Mutations in a minibinder against PufQ

The target is protein PufQ from Cereibacter sphaeroides.

Target sequence: MSDHAVNTPVHAARAHGHRAPRAEFYVYFAVILLGAFPVAFVSWIVSTIRHRRLPKRGPFASAWFDAKAITPLIFRA

Starting binder sequence: SAEMKKMLIAIAQKDANKLDGTIADVEDIADPNDKEAQRHLDDAKKTLAEAKKDLEEAKASPSDDPEPALKVVEKLHKVAGHLFAVAVIVLHN

All structures here are predicted by computer, and each outcome is calculated from the modelled interface, not measured.

1. What happens when the starting binder, our first baseline, has phenylalanine 84 changed to leucine? Predicted affinity is about the same. On binder helix 3, Phe84 touches the target's Val42 and Ile45, while the smaller leucine reaches only Val42, suggesting that the Ile45 contact is dispensable. The mutation is not kept.

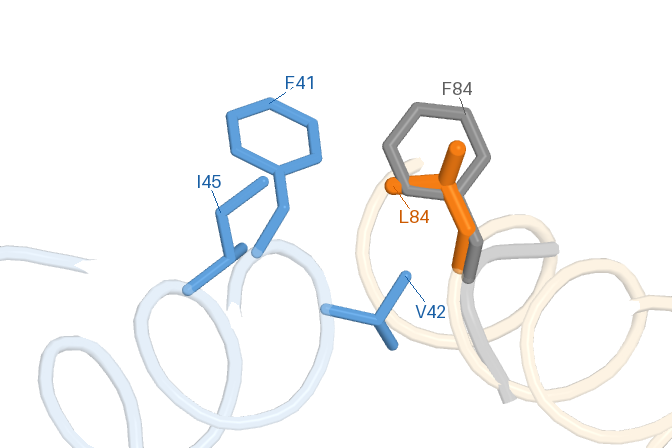
Phenylalanine 84 to leucine beside target Phe41, Val42 and Ile45, with the old side chain gray, the new one orange and target residues blue. Throughout, dashed lines are the polar contacts of just the one model drawn; only those that persist from model to model count as bonds in the text.

2. How does the binder fare with methionine 7 to lysine and aspartate 15 to asparagine, both on helix 1? This mutant scores below the baseline and is set aside. Met7 nestles among the target's Tyr28, Val31, Ile32 and Ile74, whereas lysine finds no stable partner. Asn15 stays against target Val39 and adds a hydrogen bond to the Gly35 backbone. Putting a charge into a nonpolar patch is the likelier cause, although the two mutations are not separated.

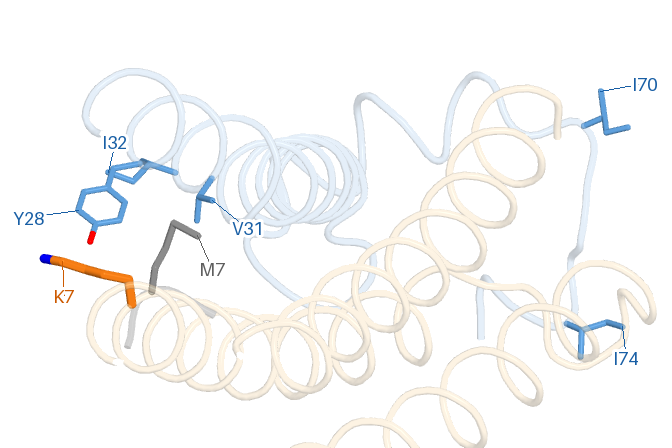
Methionine 7 to lysine, with target Tyr28, Val31, Ile32 and Ile74.

3. What comes of lysine 6 to valine, lysine 14 to asparagine and valine 90 to tyrosine? Together they are predicted to diminish binding, so the baseline stands. Val6 meets target Ala77, Asn14 remains against Asp66 and Ile70, and binder position 90 still only grazes Ile49. Binder Glu3 and Ala10 lose their contacts with target Ile74 and Ile70 respectively, which may contribute, but no single mutation can be blamed.

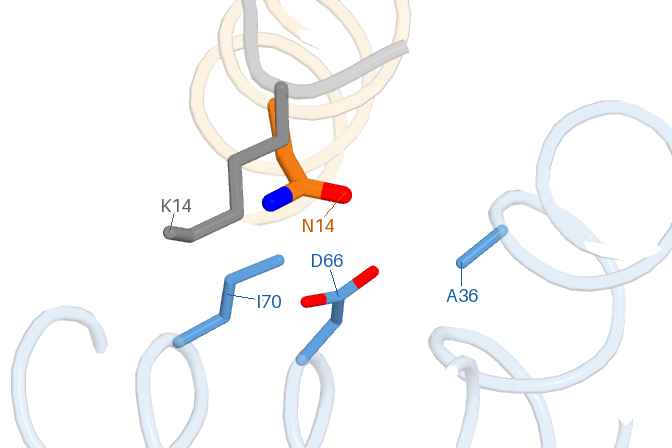
Lysine 14 to asparagine, with target Ala36, Asp66 and Ile70.

4. Do glutamate 3 to methionine, leucine 19 to asparagine and leucine 83 to methionine make a difference? The mutant scores about level with the baseline, which stays. Met3 extends beyond target Ile74 to Tyr28 and Phe75, but polar Asn19 largely withdraws from Val39, and binder Thr22 loses its hydrogen bond to target Ser43. Position 83 remains peripheral. Gains and losses may cancel.

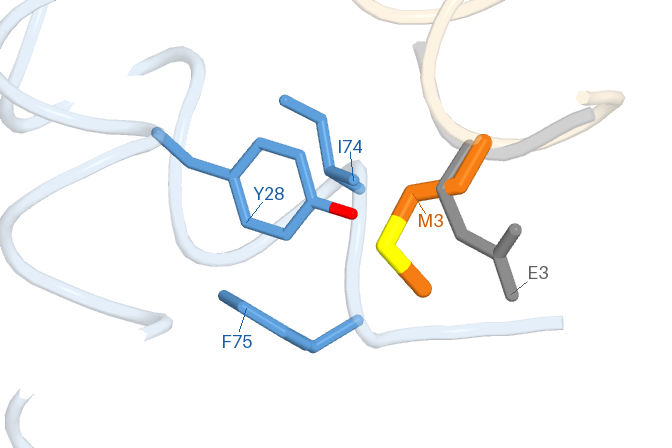
Glutamate 3 to methionine, with target Tyr28, Ile74 and Phe75.

5. What about glutamate 3 to valine with lysine 18 to methionine? Predicted binding hardly moves, and neither is retained. Binder position 3 trades target Ile74 for Tyr28. Met18 gives up lysine's salt bridge to target Asp66 and hydrogen bond to Ser62 while adding contact with Ala40, so nonpolar contact may make up for those polar links.

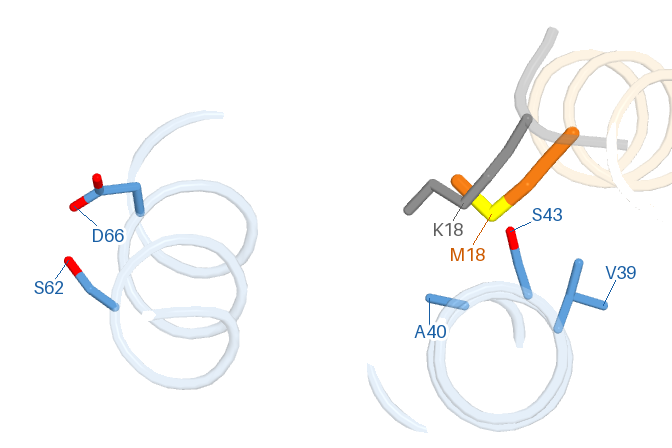
Lysine 18 to methionine, with target Val39, Ala40, Ser43, Ser62 and Asp66.

6. How do isoleucine 11 to leucine and aspartate 15 to asparagine act together? Predicted affinity is far higher, and this mutant becomes the baseline. Leu11 keeps the target's Ile32 and Gly35 and also reaches Ala36, while Asn15 again hydrogen bonds to the Gly35 backbone. Glycine and alanine leave the target helix exposed, which plausibly suits both leucine's different branching and a neutral hydrogen bond donor. Asn15 was also in mutant 2, so it does not guarantee a gain.

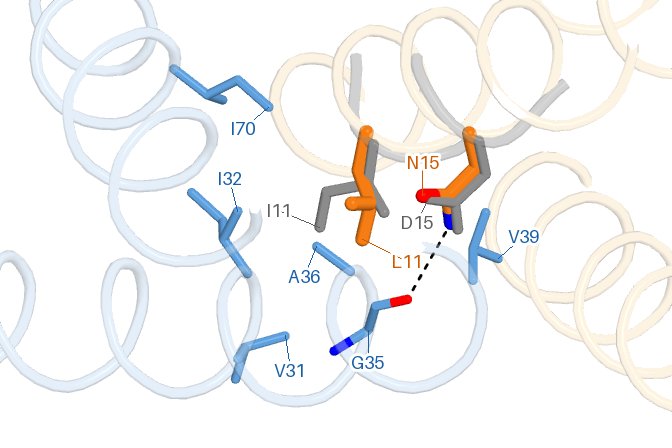
Isoleucine 11 to leucine and aspartate 15 to asparagine, with target Ile32, Gly35, Ala36 and Val39.

7. Further along helix 1, what follows from threonine 22 to isoleucine and valine 26 to phenylalanine? The result is a far poorer predicted binder, and it is dropped. Ile22 adds contact with target Val42 but cannot hydrogen bond to Ser43, and Phe26 touches Val46 just as valine did. Binder Lys6, Met7 and Lys14 lose links to target Arg76, Tyr28 and Ile70 respectively. Since mutant 4 tolerated losing the Ser43 bond, the added bulk may instead be shifting the helix.

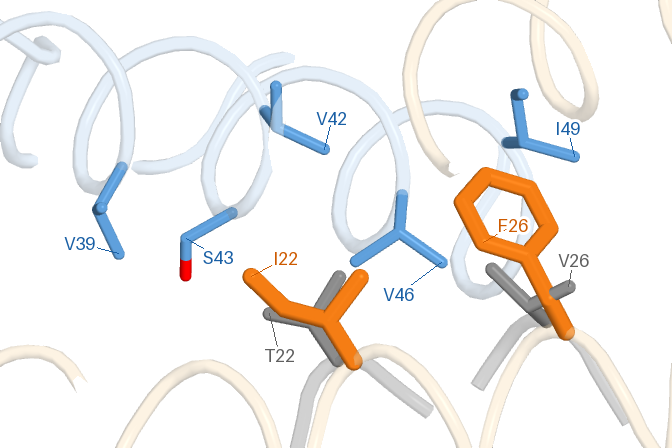
Threonine 22 to isoleucine and valine 26 to phenylalanine, with target Val42, Ser43 and Val46.

8. What does glutamate 3 to arginine do alone? It is predicted to boost binding and joins the baseline. Arg3 retains the contacts with target Tyr28 and Ile74, reaches Phe75, forms a salt bridge with Glu24 and hydrogen bonds to the Ile74 backbone. In this setting, a long side chain with a positive tip seems to suit both the aromatic rings and the polar groups nearby.

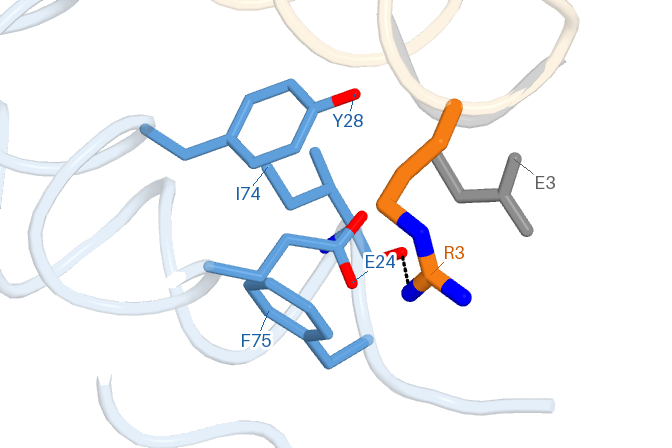
Glutamate 3 to arginine, with target Glu24, Tyr28, Ile74 and Phe75.

9. Where do arginine 3 to glutamate, methionine 7 to arginine and threonine 22 to alanine leave the design? It scores far below the baseline, which is retained. The binder cannot be placed reliably on the target, so contacts cannot explain the result. A charge replacing Met7, as in mutant 2, is a reasonable suspect, but the other mutations may share responsibility.

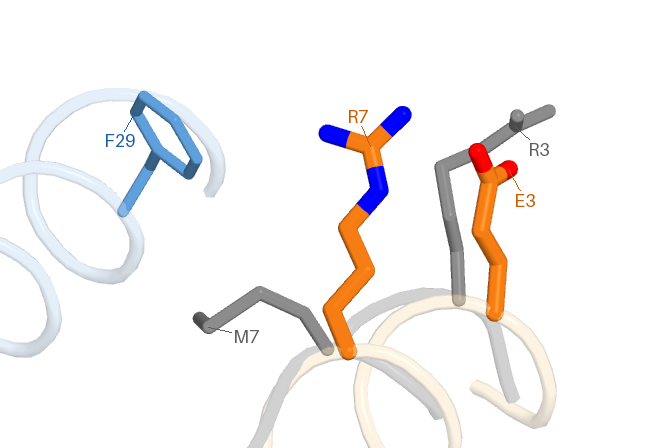
Methionine 7 to arginine and arginine 3 to glutamate, with the old binder overlaid on the new pose and target Phe29 drawn.

10. What is the effect of threonine 22 to proline, valine 26 to leucine and alanine 69 to proline? Predicted affinity is essentially unchanged, and none is adopted. Pro22 touches target Ser43 and Val46 without threonine's hydrogen bond, Leu26 stays against Val46, and binder position 69 has no lasting target contact before or after. Proline often disrupts helices, and the contacts do not explain its tolerance here.

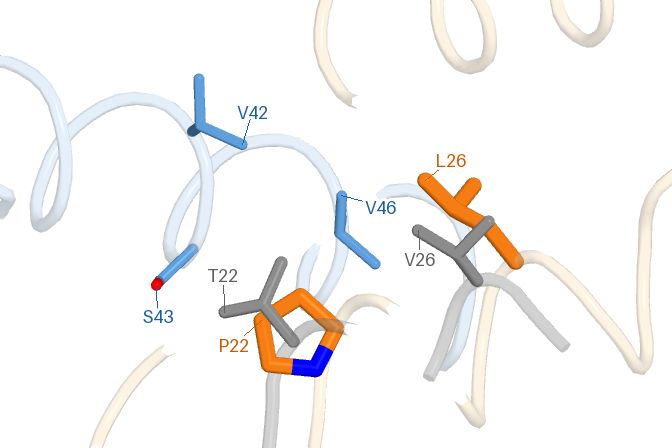
Threonine 22 to proline and valine 26 to leucine, with target Val42, Ser43 and Val46.

11. How does helix 1 respond to alanine 10 to leucine, lysine 14 to leucine and asparagine 15 to leucine? This mutant is a better predicted binder and takes over as the baseline. Leu10 meets target Leu73 and Ile74 where alanine met Ile70, and Leu14 keeps Asp66 and Ile70. Leu15 holds on to target Val39 and exchanges the Gly35 hydrogen bond for contact with Ala36. A broader nonpolar face appears to outweigh the losses, which include binder Arg3's hydrogen bond to Ile74, though no one leucine can be credited.

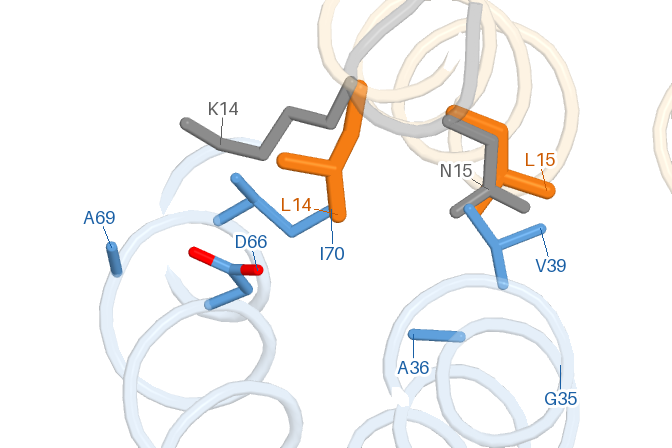
Asparagine 15 to leucine and lysine 14 to leucine, with target Ala36, Val39, Asp66 and Ile70.

12. Does arginine 39 to lysine, on binder helix 2, matter? Predicted binding is much the same, and arginine stays. Neither side chain engages the target consistently, and the positive charge is preserved, which probably explains the result.

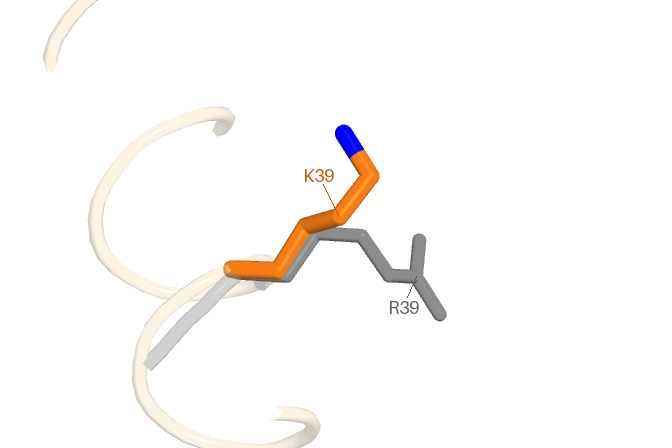
Arginine 39 to lysine, with no target residue near enough to draw.

13. What if the only mutation is arginine 3 to glutamate? The mutant scores on a par with the baseline, so Arg3 remains. Glu3 still lies against target Tyr28, Ile74 and Phe75, but puts a like charge near Glu24 in place of the salt bridge. Set beside mutant 8, this suggests that arginine's advantage depends on context, perhaps fading once the added leucines are present and its backbone hydrogen bond is gone.

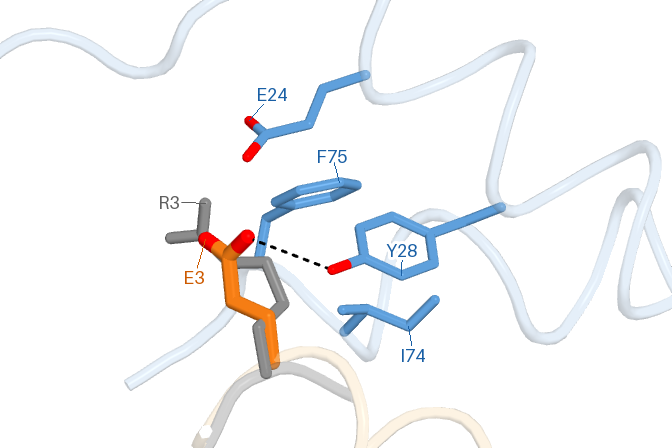
Arginine 3 to glutamate, with target Glu24, Tyr28, Ile74 and Phe75.

14. How does arginine 3 to glutamate fare alongside valine 26 to leucine and phenylalanine 84 to leucine? Predicted affinity is again similar, and the baseline holds. Glu3 loses the salt bridge to target Glu24, Leu26 keeps Val46, and Leu84 keeps Val42 but not Ile45. Binder Asp25 and Ala80 also shed contacts. This agrees with the tolerance seen in mutants 1, 10 and 13.

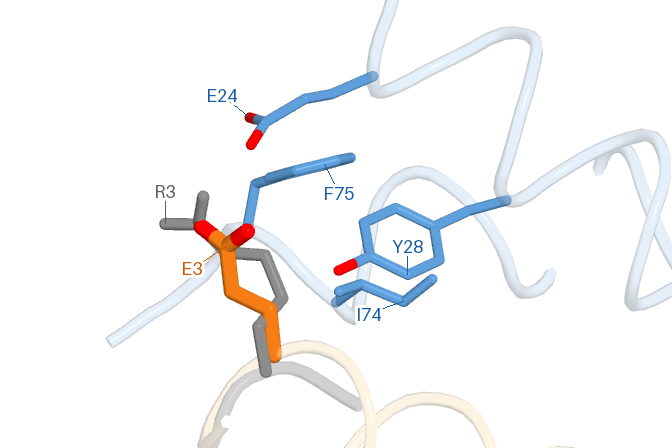
Arginine 3 to glutamate, seen among target Glu24, Tyr28, Ile74 and Phe75.

The best design overall is mutant 11, which differs from the start by Arg3, Leu10, Leu11, Leu14 and Leu15. It scores far above the starting binder, and its interface is predicted with confidence.

Final binder sequence: SARMKKMLILLAQLLANKLDGTIADVEDIADPNDKEAQRHLDDAKKTLAEAKKDLEEAKASPSDDPEPALKVVEKLHKVAGHLFAVAVIVLHN

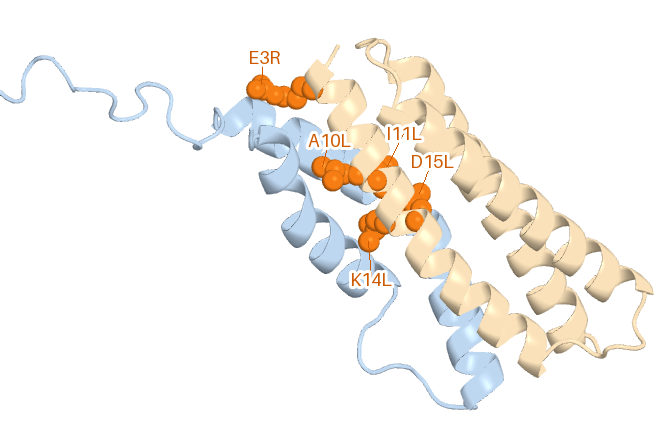
The whole final complex, with the target pale blue, the binder pale orange and side chains that differ from the start as orange spheres.

Against PufQ, the predictions favor a continuous nonpolar face on binder helix 1. Met7 fills the patch formed by target Tyr28, Val31, Ile32 and Ile74. Leucines at binder positions 11 and 15 cover target Gly35, Ala36 and Val39, and those at 10 and 14 meet Ile70, Leu73 and Ile74. Charged residues flank this face: binder Lys18 pairs with target Asp66, Asp25 and Asp28 with Arg50, and Arg3 with Glu24, although the pairings at 3 and 18 appear replaceable. On helix 3, binder His77 hydrogen bonds to the target's Gly35 backbone, while Ala80, Phe84 and Leu91 add nonpolar support, with leucine serving about as well at 84. Judging from mutants with several mutations, the predictions argue against a positive charge at binder position 7 and against the combined bulk of isoleucine at 22 and phenylalanine at 26.